The binder covered a surface of bacterial isochorismatase domain-containing protein 1 formed mostly by loops, where a hydrophobic patch lay among polar and charged side chains. All structures and binding outcomes described here were predictions, with no experimental measurement behind them.

Target sequence: MIGRDTTTLVVVDVQEGFRSYDTFDEVARQCGRLVEGARILEVPAIATEQYPKGLKHTAPEVGLDGEPVVEKTVFSAVRADGFDVTTPQALVCGIEAHVCVAQTVLDLLDRGVEVQVAVDATGSRHAVDKEVGLRRLERAGATLTTVEAALLELCERAGTPEFKAVQKVIL

Starting binder sequence: DWDEFLEIVREYERALDENDDDVDESFAEYFVRMVRSGRGSRRARRLLDAGNANSLAASAAFDYFILRALGFDLHHHHHHHHHH

The predicted pose of the binder on its target:
């Protein structure tokens, strides 16, 4: 299970330049729920942007507000200058499930990080690429989860002020 | 036509360099606008004529993303070859 004190949220390349993807709006919205939930629970978050000069910046629906953003031109976020995950666990979301997300997850797993992937907050241009990409990641040792499941797992307890605040994000 | 796609990429990159961060248009948006003006491959124009502008934009976004991740040389010297 992932914990508040041991997890980093990683948001991969949810940029305006990919807005034309059919599932982008929903993926961006779900990533926004994760970012808001992480902020409530004081879980550190980091985002990446692939060549934002041309692909533009993280979509406003994601709701970044002071979280670090790492610009990259490599696929895996782990290989990008300035990217650092020091926690033993990571929760990963973003675009594309089979390219930057997949390579980031595989590199985190290789470093001994426990990884969960929020599948409803990931996307690819083609559904088959997402489906096969996520299966590959699960086979490699990542846990597939959802936004709601991950946020409630981080809360650990019902009836806390944190749980009530997260419950509003989930609804 | 790959050569036409690359030329459109180079034009967009020059606009980015000349205007710094003032270019609000993403590459995908720019590419669709160029195809509307008569540029691009026969396939690209067919997609636009059939009302599939989002599909065209998504394909352009992906190809552009790949080019920038691979560090493809956008200078005029390598129009017909990609070294992998």

The binder's fourth helix set Phe65 against the target's Phe18, Gln50, Leu55, Phe75, Val99 and Cys100. Its first helix and the stretch that followed met the target's Tyr51, Lys53, Gly54 and Lys56. Each mutant was made from, and compared with, the best design so far.

For binding to the target, E13K/F65N was predicted to be very harmful. No reliable pose emerged. The binder's Glu13, in the first helix, had hydrogen-bonded to the target's Tyr51. Lysine reversed its charge, while asparagine offered a small polar group to the hydrophobic patch; either could have been responsible.

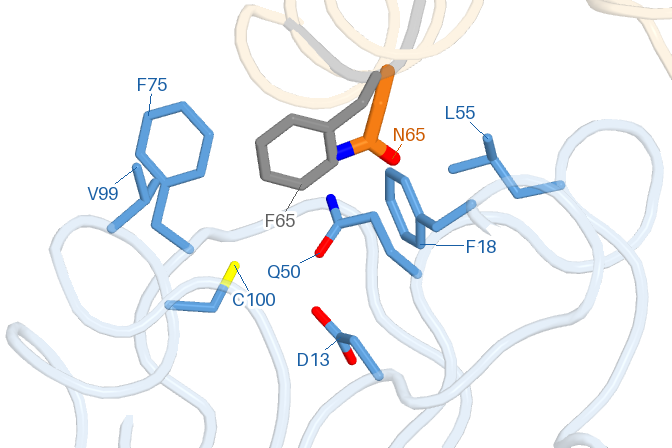
F65N laid onto the earlier pose near the target's Phe18, Leu55 and Phe75, with the old side chain gray, the new one orange and target residues blue. Here and below, any dashes link polar atoms that lie close in one sampled model; the description keeps to bonds found in a majority of the models.

The complex bearing A61L/F65H was likely far looser, and its geometry was uncertain. The binder's Ala61, one turn from Phe65, had only grazed the target's Gly17, Phe18, Tyr21 and Leu55. Leucine may have crowded that space, and histidine's polar ring may have suited the patch poorly.

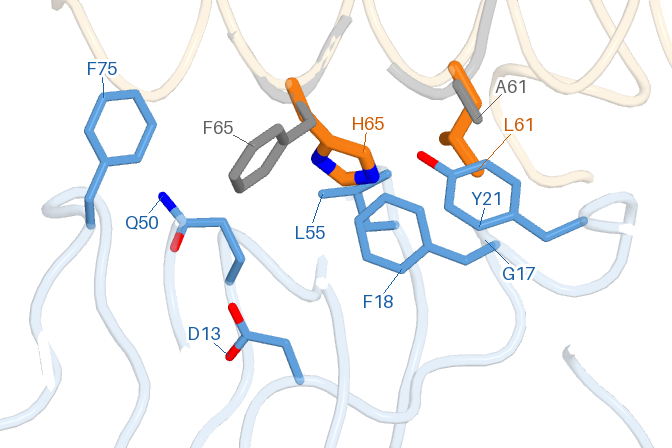
A61L/F65H laid onto the earlier pose near the target's Phe18, Tyr21 and Leu55.

Introducing L16Y/A61F brought a steep decline in predicted binding, again without a dependable pose. The binder's Leu16, in the first helix, had rested against the target's Lys53. Both substitutions added aromatic bulk, perhaps more than these sites could hold.

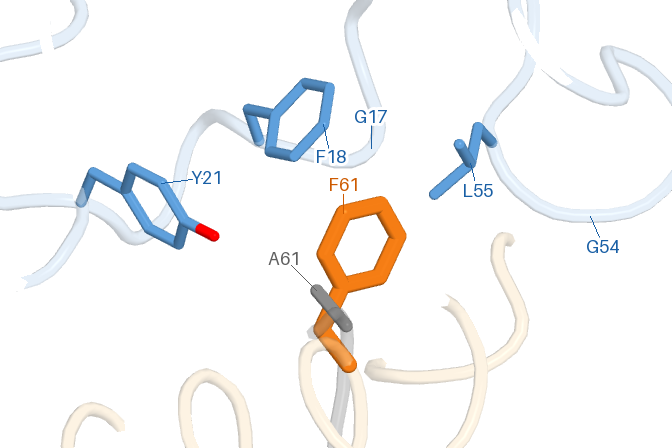
A61F beside the target's Gly17, Phe18, Tyr21 and Leu55.

D24V/F65W was computed to be harmful to binding. The mutant could not be placed with confidence. Valine removed a binder loop charge that had lain near the target's Lys56, and tryptophan may have been too large for the space Phe65 had filled.

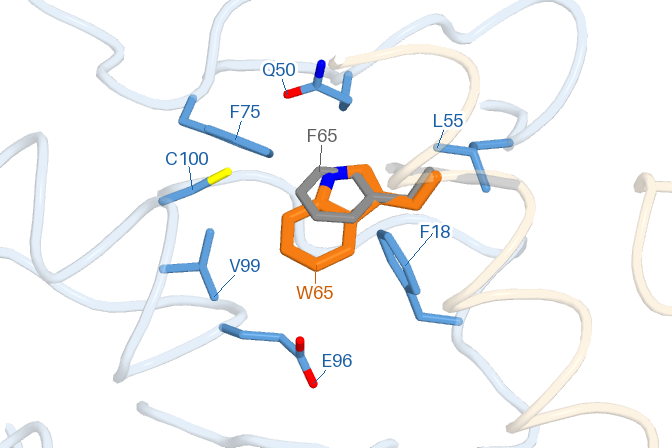
F65W among the target's Phe18, Leu55, Phe75 and Val99.

With F62Y/R68Y, the complex was likely looser. Both fourth-helix positions kept their target partners, Glu96 and Arg125 for residue 62 and Tyr51 for residue 68. Elsewhere, the binder's Glu25 and Ser26 gained contacts with the target's Lys56, but its Tyr12 lost a hydrogen bond to Gly54, Asp17 a salt bridge to Lys53, and Ala58 its packing against Arg125. The tyrosines may have shifted how the binder sat.

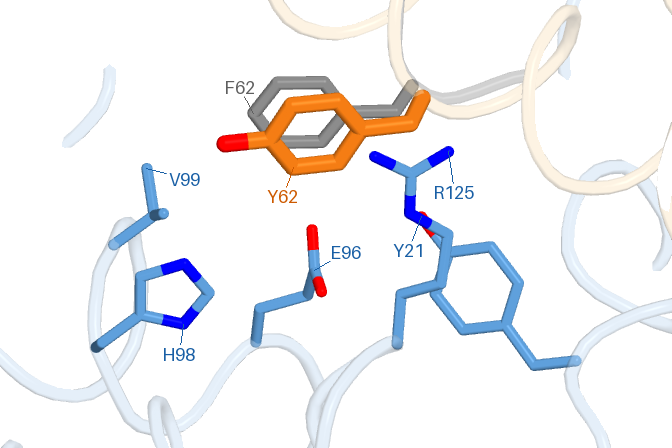
F62Y near the target's Glu96, His98 and Arg125.

L16S/N54A led to a decline in modelled binding. Serine hardly reached the target's Lys53, whose hydrocarbon stem had offered leucine a plausible resting place, and the binder's Tyr12 lost its bond to the target's Gly54 backbone. Binder residue 54, in the fourth helix, merely brushed the target's Ser20 before and after, so the lost leucine seemed the likelier cause.

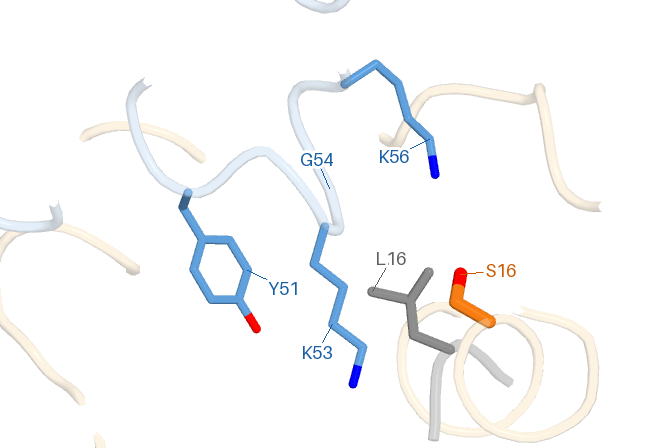
L16S beside the target's Lys53 and Gly54.

For binding, A57R/A58V was predicted to be detrimental. In the binder's fourth helix, Arg57 leaned on the target's Ser20, which alanine had scarcely touched. Val58 kept alanine's packing against the target's Ser20, Tyr21 and Arg125 but lost the backbone hydrogen bond to Ser20, and the binder's Phe62 left the target's Glu96. The added bulk may have displaced the helix.

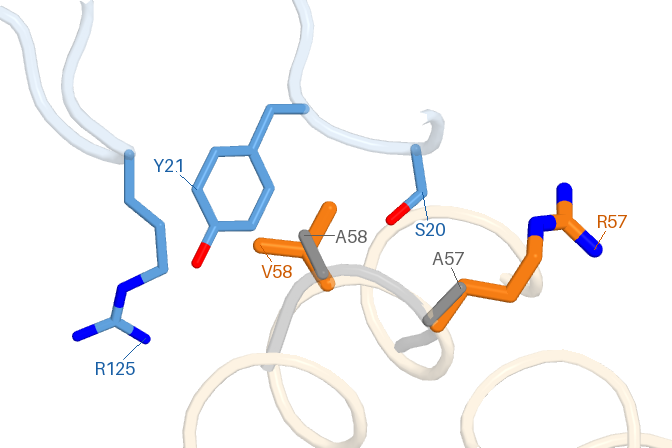
A57R/A58V near the target's Ser20, Tyr21 and Arg125.

The complex bearing R68I/A69G was likely far tighter, and this mutant became the best design so far. The binder's Ile68 retained arginine's contact with the target's Tyr51 and added Thr73, while Gly69 gave up alanine's packing against Phe75. A compact hydrophobic side chain beside a glycine may have let the helix settle better, although neither substitution was tested alone. The binder's Leu74 also gained packing against the target's Tyr51. As with F62Y/R68Y, the binder's Glu25 and Ser26 engaged the target's Lys56 and the Asp17 salt bridge disappeared, so those shifts alone did not explain the gain.

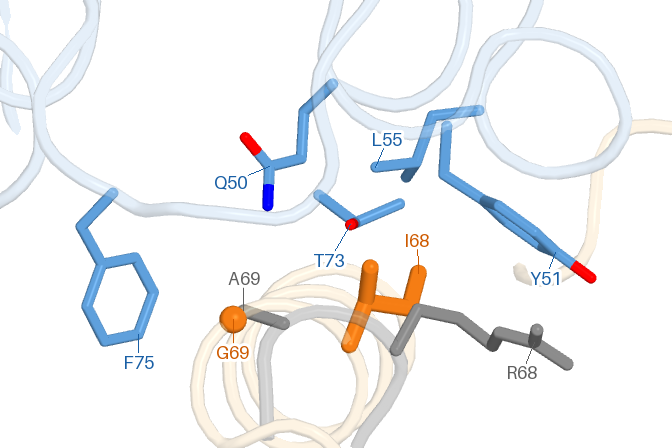
R68I/A69G near the target's Tyr51, Thr73 and Phe75.

Adding E13L/F65Y produced a large drop in expected binding and left no trustworthy pose. Leucine could not make Glu13's hydrogen bond to the target's Tyr51, and tyrosine brought a hydroxyl to the hydrophobic patch, where it may have lacked room or a partner.

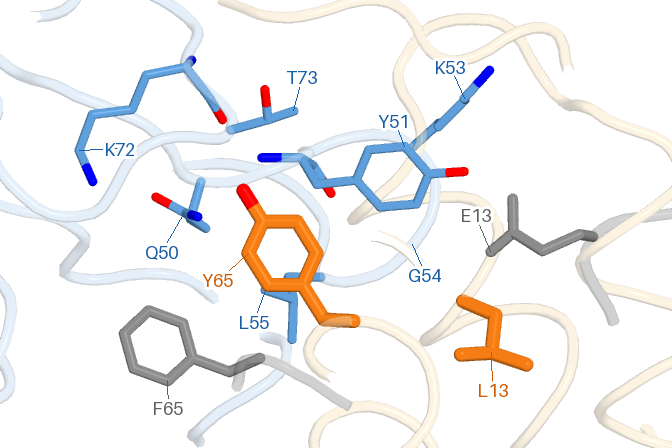
E13L/F65Y laid onto the earlier pose near the target's Gln50, Tyr51 and Leu55.

F65L/L74T was predicted to be inconsequential for binding and was not kept. Leu65 held the target's Phe18, Gln50 and Leu55 but lost Phe75, Val99 and Cys100, and threonine at binder loop position 74 let go of Tyr51. In possible compensation, the binder's Ser59 hydrogen-bonded to the target's Arg125 and its Ala61 packed against Phe18. An aromatic ring at position 65 thus appeared dispensable.

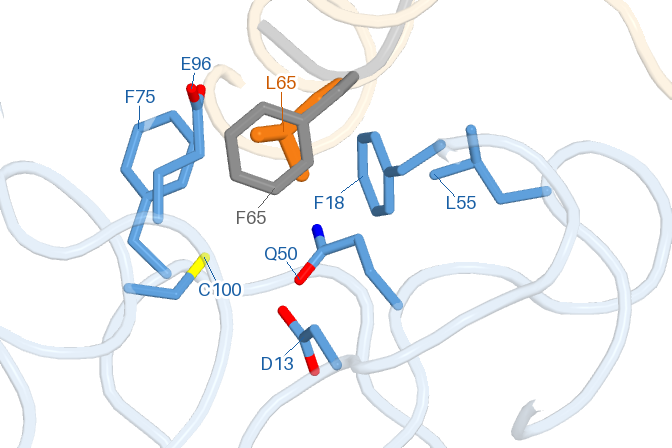
F65L near the target's Phe18, Gln50 and Leu55.

The complex with L16W/S26Q was likely much looser, and no convincing arrangement was found. The binder's Leu16 and loop residue Ser26 had lain against the target's Lys53 and Lys56, respectively. Either larger replacement could have disturbed that fit.

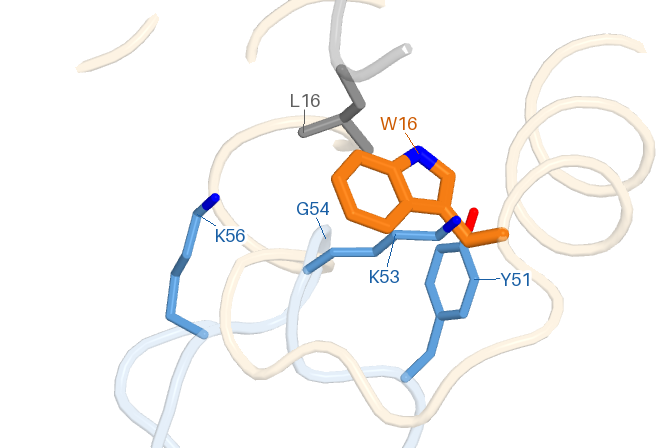
L16W laid onto the earlier pose near the target's Lys53 and Lys56.

Introducing L16F/L74I lowered predicted binding. Phe16 still met the target's Lys53, and Ile74 still met its Tyr51. However, the binder's Tyr12 lost a hydrogen bond to the target's Lys56, and its Asp21 lost contact with Lys53. A rigid ring may have fitted less well than leucine, though the second substitution left the cause uncertain.

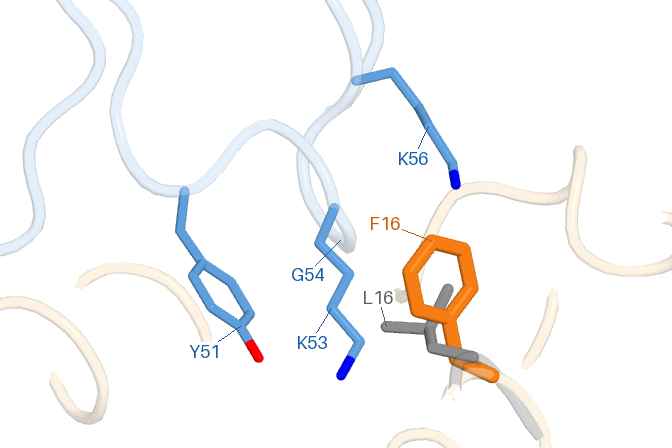
L16F beside the target's Lys53, Gly54 and Lys56.

For binding, S59D/F65M was computed to be beneficial, and the mutant became the best design so far. In the fourth helix, Ser59 had barely reached the target's Arg125, whereas negatively charged Asp59 formed a salt bridge with it. Flexible, nonpolar Met65 kept the target's Phe18, Leu55, Phe75 and Val99 while giving up Gln50 and Cys100, and the binder's Ala61 packed against Phe18. The charge pair was a plausible source of the gain, but its share could not be separated from methionine's.

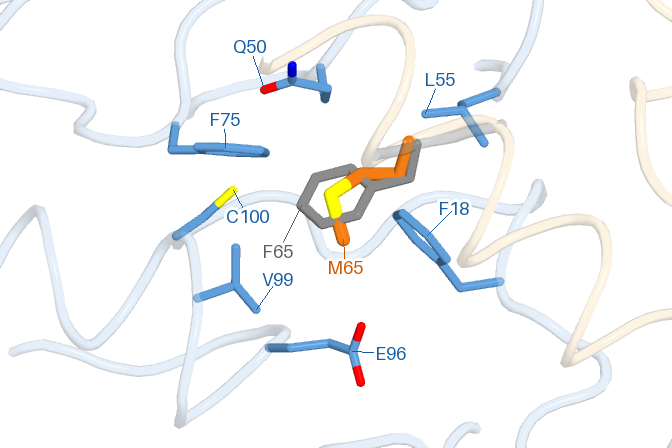
F65M among the target's Phe18, Leu55, Phe75 and Val99.

The complex bearing V9A/F62Y was likely no different in strength, and the pair was set aside. Binder position 9, in the first helix, made no lasting target contact in either form. Tyr62 preserved the packing against the target's Glu96 and Arg125 and added a hydrogen bond to His98, perhaps offset as the binder's Ile68 left Gln50 and its Leu74 left Tyr51. This tolerance suggested that R68Y had caused the earlier F62Y/R68Y decline, although the backgrounds differed.

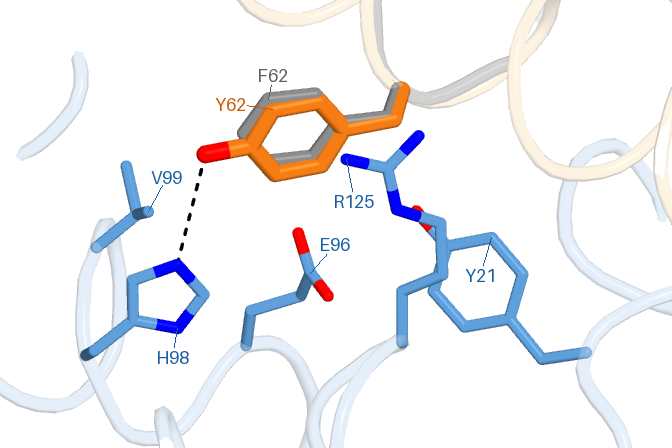
F62Y near the target's Glu96, His98 and Arg125.

N54R/I66V gave no appreciable shift in predicted binding and was not retained. Where asparagine had only brushed the target's Ser20, Arg54 packed against it, hydrogen-bonded to the backbone of Arg19, Ser20 and Tyr21, and formed a salt bridge with Asp22. Further along the fourth helix, the shorter Val66 largely lost isoleucine's contact with the target's Phe75. The effects may have cancelled, or the new polar bonds may have done little more than replace bonds to water.

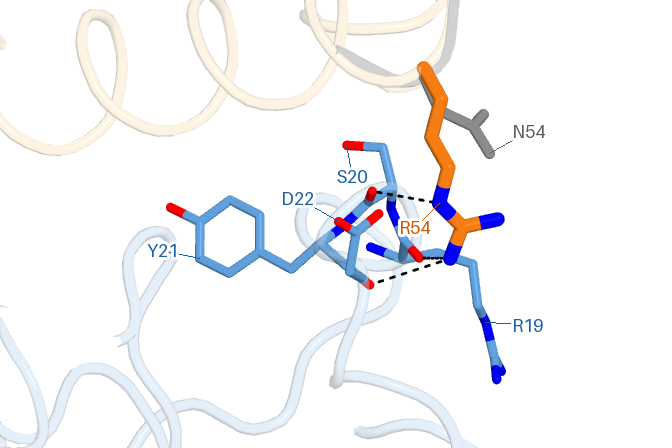
N54R beside the target's Arg19, Ser20, Tyr21 and Asp22.

The best design overall carried S59D/F65M/R68I/A69G. It was predicted to bind far better than the starting design, with a confidently modelled interface.

Final binder sequence: DWDEFLEIVREYERALDENDDDVDESFAEYFVRMVRSGRGSRRARRLLDAGNANSLAADAAFDYMILIGLGFDLHHHHHHHHHH

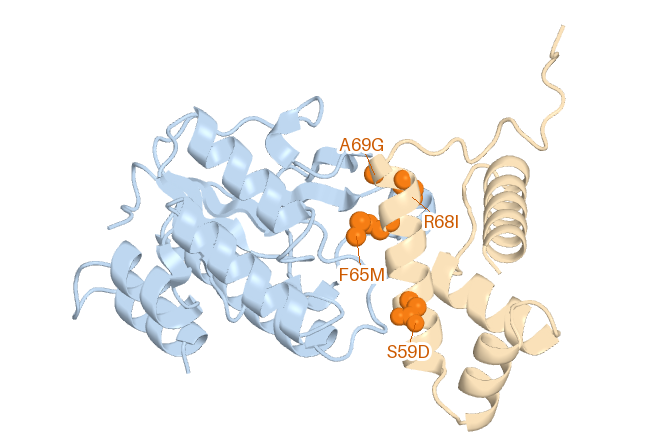
The final complex, with the target pale blue, the binder pale orange and side chains that differ from the start shown as orange spheres.

For this target, the predictions favored a nonpolar side chain of moderate size at binder position 65, facing the target's Phe18, Leu55, Phe75 and Val99. Methionine, phenylalanine and leucine were all accommodated. They also favored Ile68 with Gly69 near the target's Tyr51 and Thr73, an aspartate at position 59 opposite Arg125, and a ring at position 62 against Glu96 and Arg125. On the other flank, the favored design kept the binder's Glu13 against the target's Tyr51 and Leu16 against Lys53, with Tyr12 and the backbone of residues 23, 25 and 27 securing the target's Gly54 and Lys56.

The predictions disfavored mutants with polar or larger residues at binder position 65, extra bulk at 57 and 58 or at 61, or any tested replacement of Glu13 or Leu16. Because substitutions were always made in pairs, these preferences for individual positions remained inferences.